# Replacements in a nanobody against a DUF6148 family protein

## The covered surface and the starting design

The binder covers a mostly helical face of the target, together with a short strand-and-loop stretch. The face mixes acidic side chains, basic side chains and exposed hydrophobic and aromatic ones. The target is a DUF6148 family protein from Bacillales, and the binder is a nanobody. All structures here, and all effects on binding, are calculated predictions; none has been measured in an experiment. Residues are numbered sequentially along each chain, not by an antibody scheme.

Target sequence: MSNIKNELVDAQEMLKLWRDAEKNLASGRVKSYAVGSRNLTYLDLKEITERITYWENKVKKLKILASGRQIRRAKRFIPRDL

Starting nanobody sequence: QVQLQESGGGTVQPGGSLKLSCSAAPEYANRLQNAGWFRQAPGQEREFVAGIRWFTGRTYYADSVKGRFTISRDNAMNAVYLQMNSVKAEDTAVYYCAASESLDFSPPPEEWDYWGQGTQVTVSS

A model of the two together, with the target as the first chain:
Amino acid sequence: MSNIKNELVDAQEMLKLWRDAEKNLASGRVKSYAVGSRNLTYLDLKEITERITYWENKVKKLKILASGRQIRRAKRFIPRDL
Amino acid sequence: QVQLQESGGGTVQPGGSLKLSCSAAPEYANRLQNAGWFRQAPGQEREFVAGIRWFTGRTYYADSVKGRFTISRDNAMNAVYLQMNSVKAEDTAVYYCAASESLDFSPPPEEWDYWGQGTQVTVSS
Repeated sequence: MSNIKNELVDAQEMLKLWRDAEKNLASGRVKSYAVGSRNLTYLDLKEITERITYWENKVKKLKILASGRQIRRAKRFIPRDL
Repeated sequence: QVQLQESGGGTVQPGGSLKLSCSAAPEYANRLQNAGWFRQAPGQEREFVAGIRWFTGRTYYADSVKGRFTISRDNAMNAVYLQMNSVKAEDTAVYYCAASESLDFSPPPEEWDYWGQGTQVTVSS
């Protein structure tokens, strides 16, 4: 519970990082784009796209976890007639 | 093989400060997702101290060191640092630099793939 927010922020930051790389390289304005210790080029666009997909899915999953699936678990098993 | 080399260990008085350094060979830096520090005191299990998301610089800490220790990185040097402030006797341990290829945030100990040799930190009066 306490760390889901940190995991979501981490995933959102990673997603932004890879989206920024794609934007800069796909525009053709730069020959390389630094991410951490890597220098990415146009030849890395397939990997960049795969990373974006990964982090998009991770963000979706973490948003669901952060929204609290507790409502489904808690309310469906409390009989009204008891 | 990945070589992680620690330096900066030594003896420090309680309340003092010490900075540890760790560097990785350049050919492995592309795969790293997390870097960090673990420590092991005699008779204790190795415990997590601090970690950093390699690509974004986002940091995370064990509760026992939060507010006293700071992890940082230098992407050009493929290096990670641990600034230890306000040290206590319980900080006495062998400190290990570690790195992970796991995409998970703050990976569990078994998902750290590379380890240094360790550097001794001793807090004594």

On the target, the helical part of the site includes Asn6, Glu7, Val9, Asp10, Glu13, Met14, Leu17 and Trp18, and also Arg51, Tyr54, Trp55 and Lys58. Val35, Gly36, Ser37 and Arg38 form the strand-and-loop part.

In the starting model, CDR2 of the nanobody supplies much of the contact. Its Arg53 forms a salt bridge with target Asp10 and packs against Met14, while its Arg58 pairs with Glu13 and lies against Val9 and Asp10. Binder Phe55 sits among Met14, Trp18, Val35 and Gly36, and Thr56 rests on Glu13 and Met14. In CDR3, Leu103 packs on target Tyr54 and Trp55, Asp104 forms a salt bridge with Lys58, and Phe105 contacts Asn6, Glu7 and Asp10. Asn30 in CDR1 and the framework residue Asn75 touch Arg38 and Gly36, respectively.

Each candidate below is compared with the running best, which at first is the starting design.

## Proline in place of Asn30, lysine in place of Arg53

The first candidate carries two replacements: proline in place of Asn30 in CDR1, and lysine in place of Arg53 in CDR2. Asn30 packs on target Arg38; Arg53 pairs with Asp10 and leans on Met14.

The pair is predicted to be very harmful, and the running best stays unchanged. The model gives no reliable placement for the new side chains. Lysine keeps the positive charge, so lost charge cannot explain the result, and the two replacements cannot be judged separately.

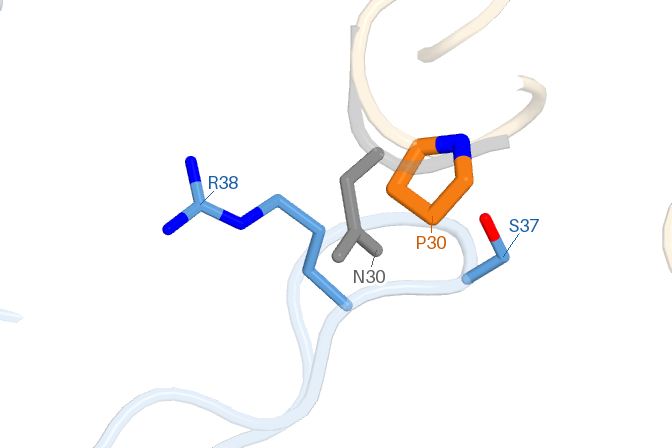
Close-up of proline in place of Asn30, with the old side chain gray, the new one orange, and target residues Ser37 and Arg38 blue. The close-ups each come from a single predicted structure, whose polar contacts are dashed; the text counts only contacts that most of the models share.

## Arginine in place of Leu103

This candidate changes one CDR3 residue, with arginine in place of Leu103. The leucine packs on the aromatic side chains of target Tyr54 and Trp55.

Computed binding goes down clearly, and the starting design is retained. Arg103 still packs on Tyr54 but loses Trp55 and comes close to target Arg51. Binder Asn78 gains a hydrogen bond to Ser37, while Arg53, Arg58 and Phe105 each lose a contact. A likely reason is repulsion between the two positively charged arginines.

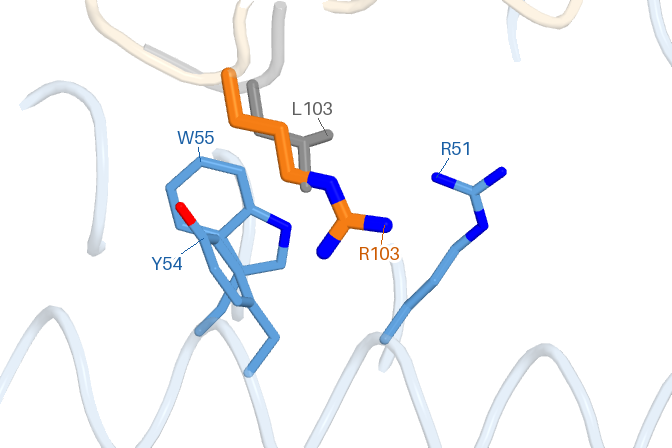
Close-up of arginine in place of Leu103, with target residues Arg51, Tyr54 and Trp55.

## Glutamine in place of Thr56, serine in place of Asp104

Here glutamine stands in place of Thr56 in CDR2 and serine in place of Asp104 in CDR3. Thr56 packs on target Glu13 and Met14, and Asp104 forms a salt bridge with Lys58.

The candidate comes out far behind in the prediction, so neither replacement is carried forward. Its interface is not modelled with confidence. Serine has no charge to set against Lys58, which probably contributes, but the share owed to glutamine is unknown.

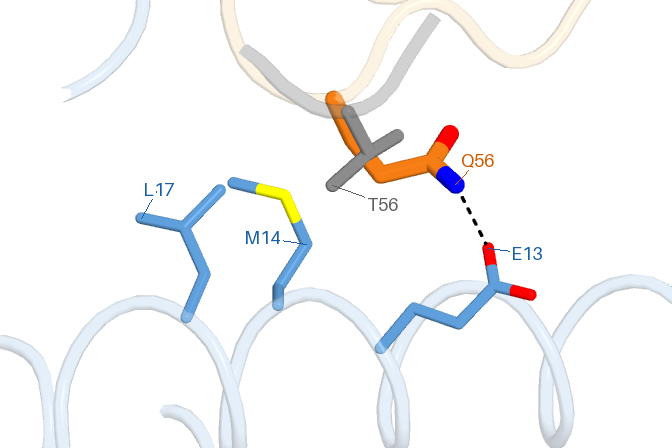
Close-up of glutamine in place of Thr56, with target residues Glu13, Met14 and Leu17.

## Serine in place of Arg53, tyrosine in place of Arg58

Both CDR2 arginines change in this candidate: serine in place of Arg53 and tyrosine in place of Arg58. Arg53 pairs with target Asp10 and packs on Met14. Arg58 pairs with Glu13 and packs on Val9 and Asp10.

By the score, the candidate is greatly inferior to the running best, which remains the starting design. No dependable contacts can be read for either new residue. Removing two positive charges from an acidic part of the target is a plausible cause, though the pair does not show which loss matters more.

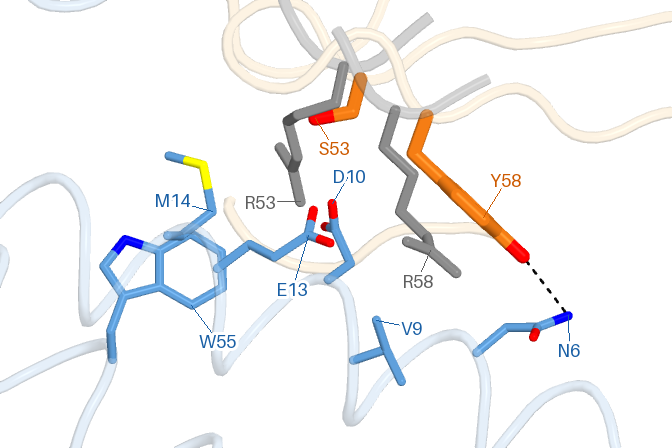
Close-up of tyrosine in place of Arg58 and serine in place of Arg53, with target residues Asn6, Val9, Asp10, Glu13, Met14 and Trp55.

## Proline in place of Phe105

A single CDR3 replacement puts proline in place of Phe105. The phenylalanine packs on target Asn6, Glu7 and Asp10.

This replacement is predicted to be severely harmful and is not kept. The model no longer settles on a trustworthy arrangement. Proline is smaller and lacks the aromatic ring, so it probably cannot fill the same space.

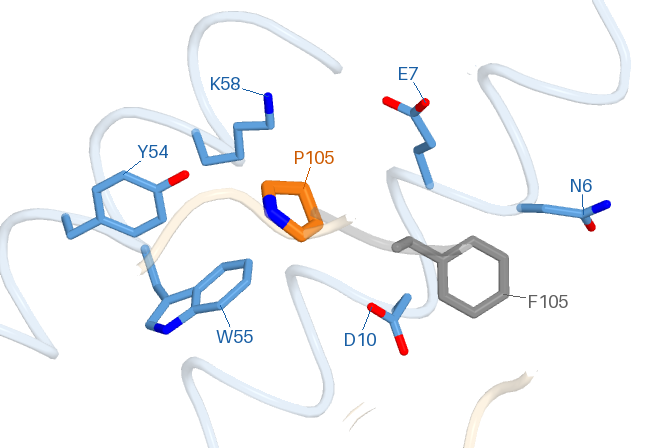
Close-up of proline in place of Phe105, with target residues Asn6, Glu7, Asp10, Tyr54, Trp55 and Lys58.

## Serine in place of Ala29, glycine in place of Thr56

This candidate has serine in place of Ala29 in CDR1 and glycine in place of Thr56 in CDR2. Ala29 makes only marginal contact with target Ser37, whereas Thr56 packs on Glu13 and Met14.

Computed binding falls sharply, leaving the running best as it was. The new contacts remain uncertain. Glycine has no side chain to replace threonine's packing, which may account for part of the loss, but serine arrives with it and cannot be cleared.

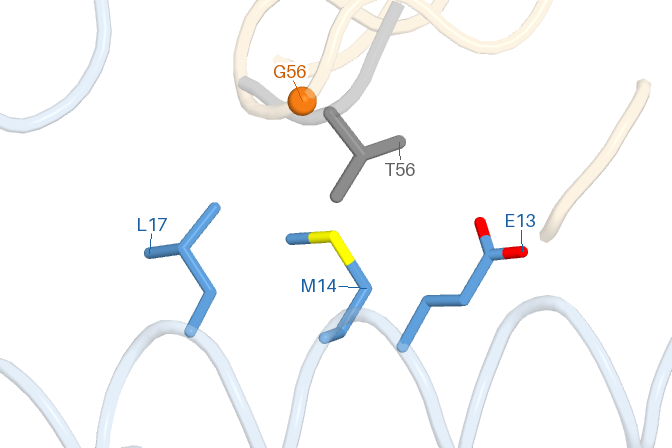
Close-up of glycine in place of Thr56, with target residues Glu13, Met14 and Leu17.

## Methionine in place of Arg53, arginine in place of Leu103

Two contact residues change together, with methionine in place of Arg53 and arginine in place of Leu103. Arg53 bridges to target Asp10 and packs on Met14; Leu103 packs on Tyr54 and Trp55.

The result is far behind the running best in the prediction, and both replacements are dropped. No placement is reliable enough to describe. The combination removes a positive charge near Asp10 and adds one near Arg51, an unfavorable exchange on simple charge grounds.

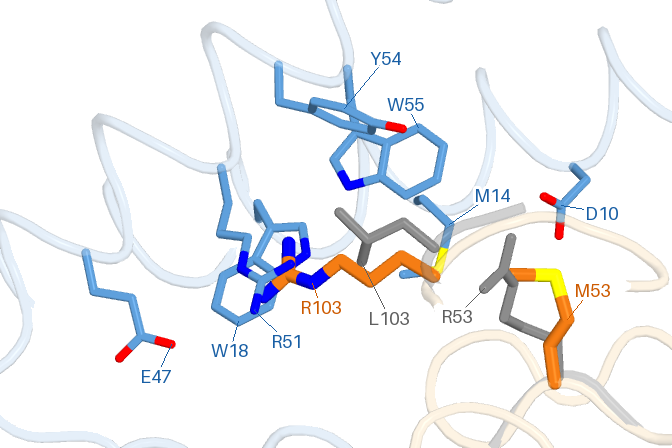
Close-up of arginine in place of Leu103 and methionine in place of Arg53, laid onto the earlier design's pose, with target residues Asp10, Met14, Trp18, Glu47, Arg51, Tyr54 and Trp55.

## Tryptophan in place of Gln33 and Asp104

Tryptophan is introduced twice, in place of Gln33 in CDR1 and in place of Asp104 in CDR3. Gln33 only grazes target Met14, while Asp104 holds the salt bridge with Lys58.

The double replacement is predicted to be strongly harmful, and the starting design continues as the running best. Its binding arrangement is not resolved with confidence. Tryptophan cannot supply the negative charge that faces Lys58, a likely part of the problem, although the change at Gln33 may also contribute.

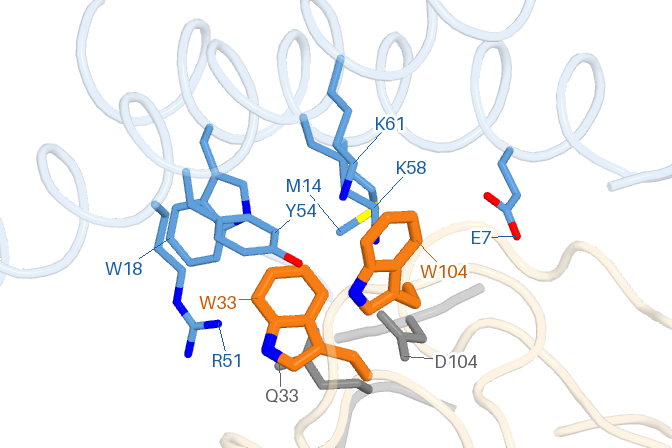
Close-up of tryptophan in place of Asp104 and Gln33, with target residues Glu7, Met14, Trp18, Arg51, Tyr54, Lys58 and Lys61.

## Lysine in place of Arg53, isoleucine in place of Phe105

Lysine in place of Arg53 is now combined with isoleucine in place of Phe105. Arg53 contacts target Asp10 and Met14, and Phe105 packs on Asn6, Glu7 and Asp10.

By a wide margin, the candidate is inferior by the score and is set aside. The model offers no secure view of the new contacts. Isoleucine is hydrophobic but not aromatic, so the lost ring may matter; the contribution of lysine cannot be separated.

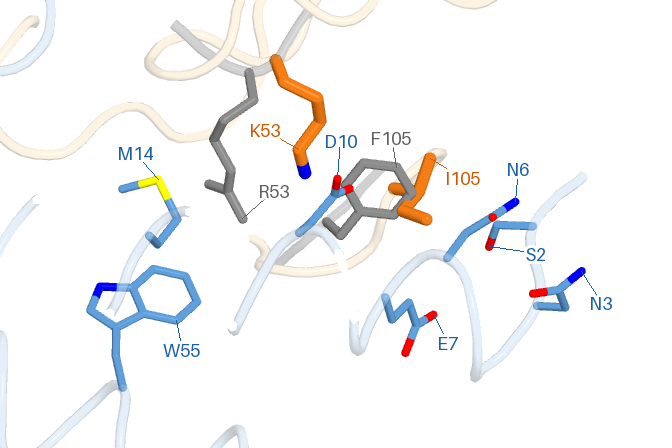
Close-up of isoleucine in place of Phe105 and lysine in place of Arg53, with target residues Ser2, Asn3, Asn6, Glu7, Asp10, Met14 and Trp55.

## Leucine in place of Glu101, tyrosine in place of Leu103

Both replacements lie in CDR3: leucine in place of Glu101 and tyrosine in place of Leu103. Glu101 has no steady contact with the target, and Leu103 packs on Tyr54 and Trp55.

This candidate comes out clearly behind, so the running best does not change. Tyr103 keeps contact with both target aromatics, and Leu101 still has no steady partner. Phe105 loses its contact with Asn6. These contacts do not clearly explain the decline, nor do they show which replacement causes it.

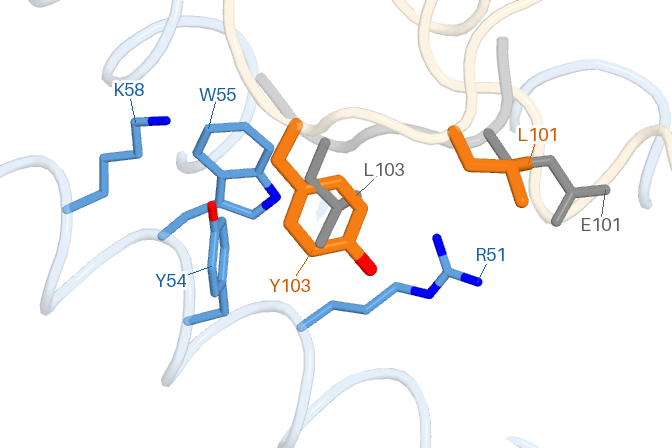
Close-up of tyrosine in place of Leu103 and leucine in place of Glu101, with target residues Arg51, Tyr54, Trp55 and Lys58.

## Phenylalanine in place of Arg58, serine in place of Pro108

Phenylalanine takes the place of Arg58 in CDR2, and serine takes the place of Pro108 in CDR3. Arg58 packs on target Val9 and Asp10 and pairs with Glu13. Pro108 makes no steady target contact.

Computed binding goes up clearly, and the candidate becomes the new running best with both replacements carried forward. Phe58 packs on Asn6, Val9 and Asp10, and binder Tyr60 gains a hydrogen bond to Asp10. Arg53 also packs on Asp10, while Leu103 and Phe105 lose some contacts. Packing of phenylalanine against Val9 may offset the lost salt bridge, but serine's part is not isolated.

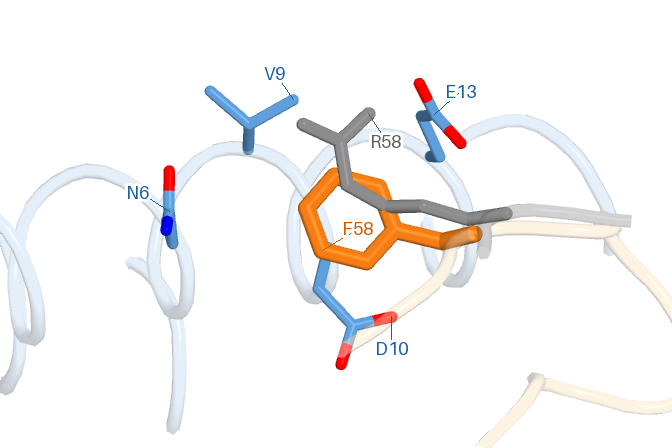
Close-up of phenylalanine in place of Arg58, with target residues Asn6, Val9, Asp10 and Glu13.

## Arginine in place of Asn30

In the updated design, arginine replaces Asn30 alone. The asparagine has a hydrogen bond to target Ser37 and packs on Arg38.

The replacement is predicted to be essentially harmless, without a meaningful gain, and the running best keeps Asn30. Arg30 makes only slight contact with Ser37 and Arg38. Why the weaker contacts cost so little is not evident from the model.

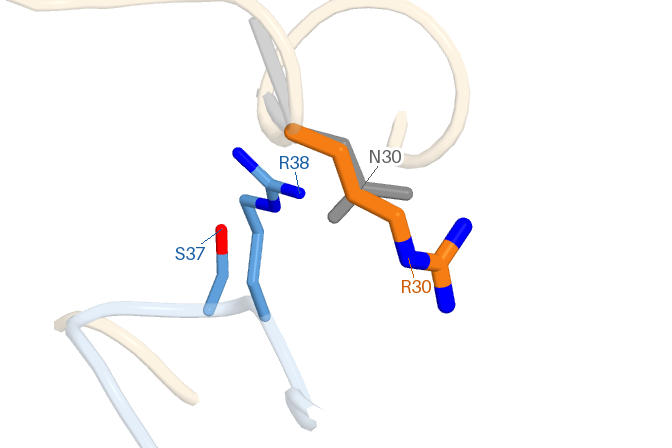
Close-up of arginine in place of Asn30, with target residues Ser37 and Arg38.

## Arginine in place of Leu103, with Phe58 present

Arginine in place of Leu103 returns as a single replacement, now alongside Phe58 and Ser108. In this background, the leucine packs on target Arg51 and Tyr54.

The candidate is far inferior by the score, and Leu103 stays. The model does not place the new side chain dependably. Like charge near Arg51 remains the simplest likely reason.

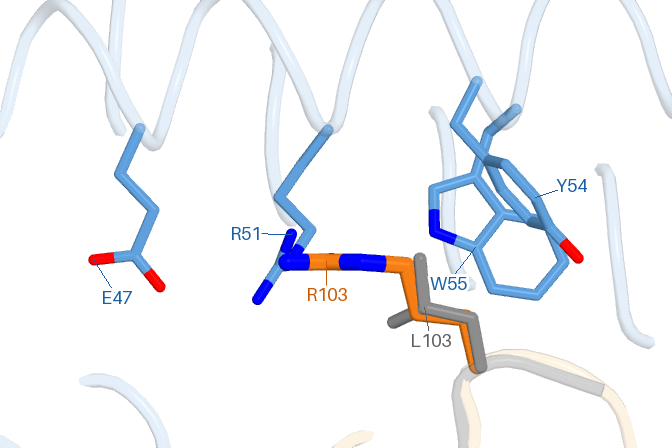
Close-up of arginine in place of Leu103, laid onto the earlier design's pose, with target residues Glu47, Arg51, Tyr54 and Trp55.

## Tyrosine in place of Phe55

Tyrosine replaces Phe55 in CDR2 as the only change. The phenylalanine packs on target Trp18, Val35 and Gly36.

The replacement is predicted to be plainly helpful and enters the running best. Tyr55 keeps those contacts, also packs on Met14, and forms a hydrogen bond to Arg38. Tyr60 additionally touches Met1. Tyrosine probably suits the site because it retains an aromatic ring while adding a polar hydroxyl group.

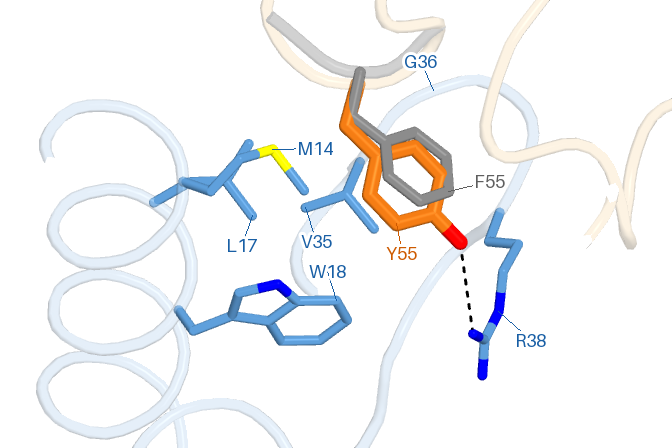
Close-up of tyrosine in place of Phe55, with target residues Met14, Leu17, Trp18, Val35, Gly36 and Arg38.

## Histidine in place of Tyr60

Another single CDR2 replacement puts histidine in place of Tyr60. The tyrosine packs on target Met1, Ser2 and Asp10 and has a hydrogen bond to Asp10.

Histidine comes out behind in the prediction by a clear margin, so Tyr60 is retained. His60 keeps the hydrogen bond and packing at Asp10 but loses Met1 and Ser2. Arg53, Thr56 and Phe58 each pick up a contact, yet these do not compensate. The smaller histidine side chain probably covers less of the target.

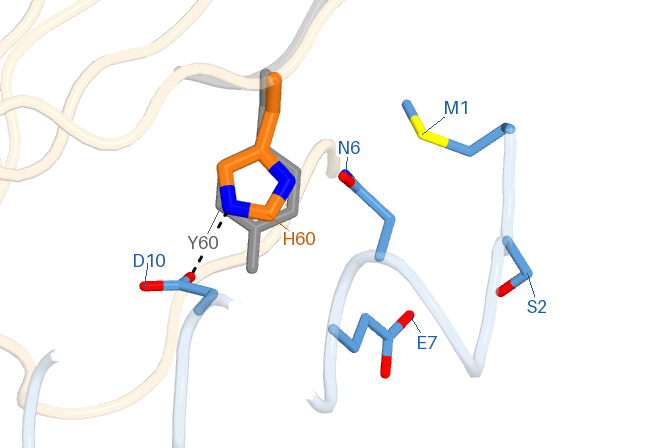
Close-up of histidine in place of Tyr60, with target residues Met1, Ser2, Asn6, Glu7 and Asp10.

## Arginine in place of Asn30, leucine in place of Trp54

Arginine in place of Asn30 is paired here with leucine in place of Trp54 in CDR2. In the running best, Asn30 packs on target Arg38, and Trp54 has a hydrogen bond to Ser37.

The pair is clearly superior by the score, and both replacements are carried forward. Arg30 packs on Arg38, Leu54 only skims Gly36, and Arg53 regains packing on Met14. The contacts do not fully explain the gain. Arginine alone made little difference in an earlier background, which hints that leucine or the combination matters, without proving either.

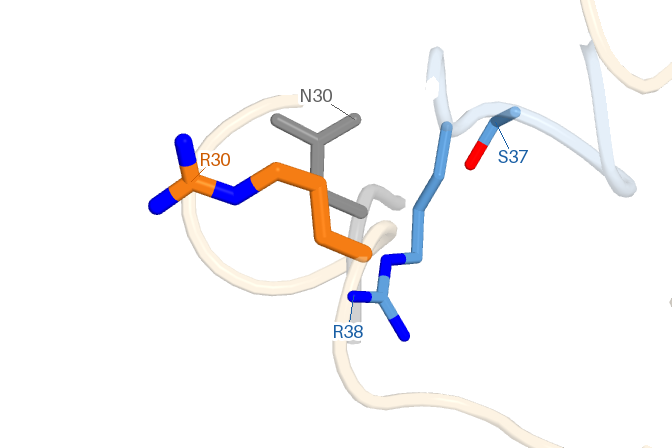
Close-up of arginine in place of Asn30, with target residues Ser37 and Arg38.

## Arginine in place of Phe58

The next candidate restores arginine in place of Phe58, leaving the other accumulated replacements intact. Phe58 packs on target Asn6, Val9 and Asp10.

Computed binding goes down plainly, and Phe58 is kept. Arg58 recovers the salt bridge with Glu13 and still packs on Val9 and Asp10, but loses Asn6. Arg53 also loses Trp55, and Tyr60 loses its packing on Asp10. The regained charge pair apparently does not make up for the hydrophobic and aromatic character of phenylalanine.

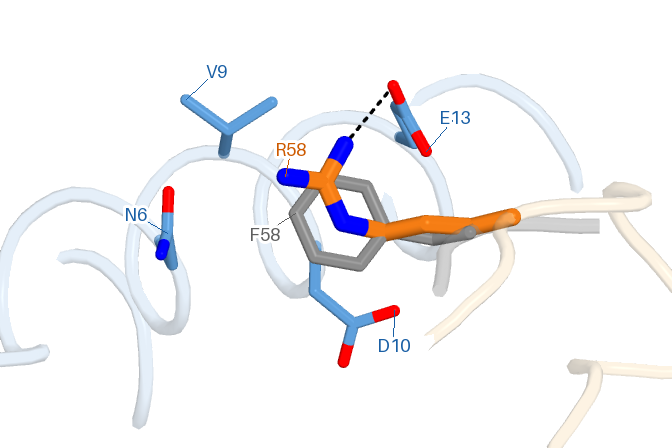
Close-up of arginine in place of Phe58, with target residues Asn6, Val9, Asp10 and Glu13.

## The final design

The overall best is the design with Arg30, Leu54, Tyr55, Phe58 and Ser108. It is predicted to bind far better than the starting design, and its modelled interface is confident.

Final nanobody sequence: QVQLQESGGGTVQPGGSLKLSCSAAPEYARRLQNAGWFRQAPGQEREFVAGIRLYTGFTYYADSVKGRFTISRDNAMNAVYLQMNSVKAEDTAVYYCAASESLDFSPSPEEWDYWGQGTQVTVSS

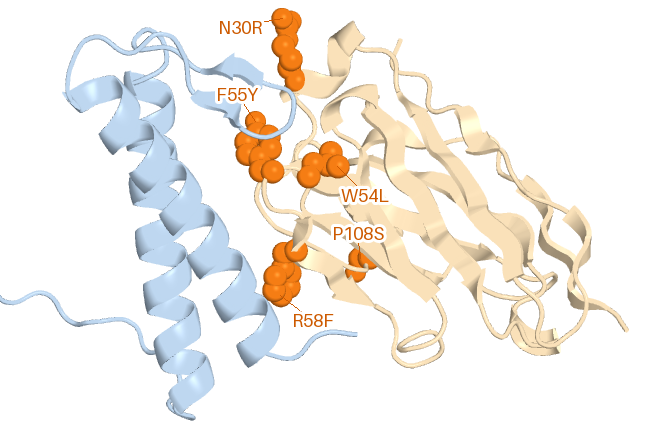
The whole final complex, with the target pale blue, the binder pale orange, and the side chains that differ from the start shown as orange spheres.

## What this target wants from a binder

The predictions favor a CDR2 that combines aromatic packing with selected polar contacts. At position 55, tyrosine is the clearest choice: it packs around Met14, Trp18, Val35 and Gly36 and reaches Arg38. At 58, phenylalanine is favored over arginine, as the direct reversal supports, even though arginine can pair with Glu13. Tyrosine at 58 failed only alongside a change at 53, so it is not excluded. At 60, tyrosine is favored over histidine.

Arginine at 53 is worth keeping for its contacts with Asp10 and Met14. Lysine, serine and methionine all accompanied large predicted losses, but never as single replacements. The same caution applies to Thr56, which packs on Glu13 and Met14, and to Asp104, whose negative charge answers Lys58.

At 103, leucine suits the surface near Arg51 and Tyr54. Arginine there is the clearest thing to avoid, having been unfavorable alone in two backgrounds; tyrosine was tested only with another change. Proline at 105 is also disfavored, although that test preceded the later replacements, and Phe105 is not a main contact in the final model. Arginine at 30 is tolerated, while the benefit seen with leucine at 54 belongs to the pair.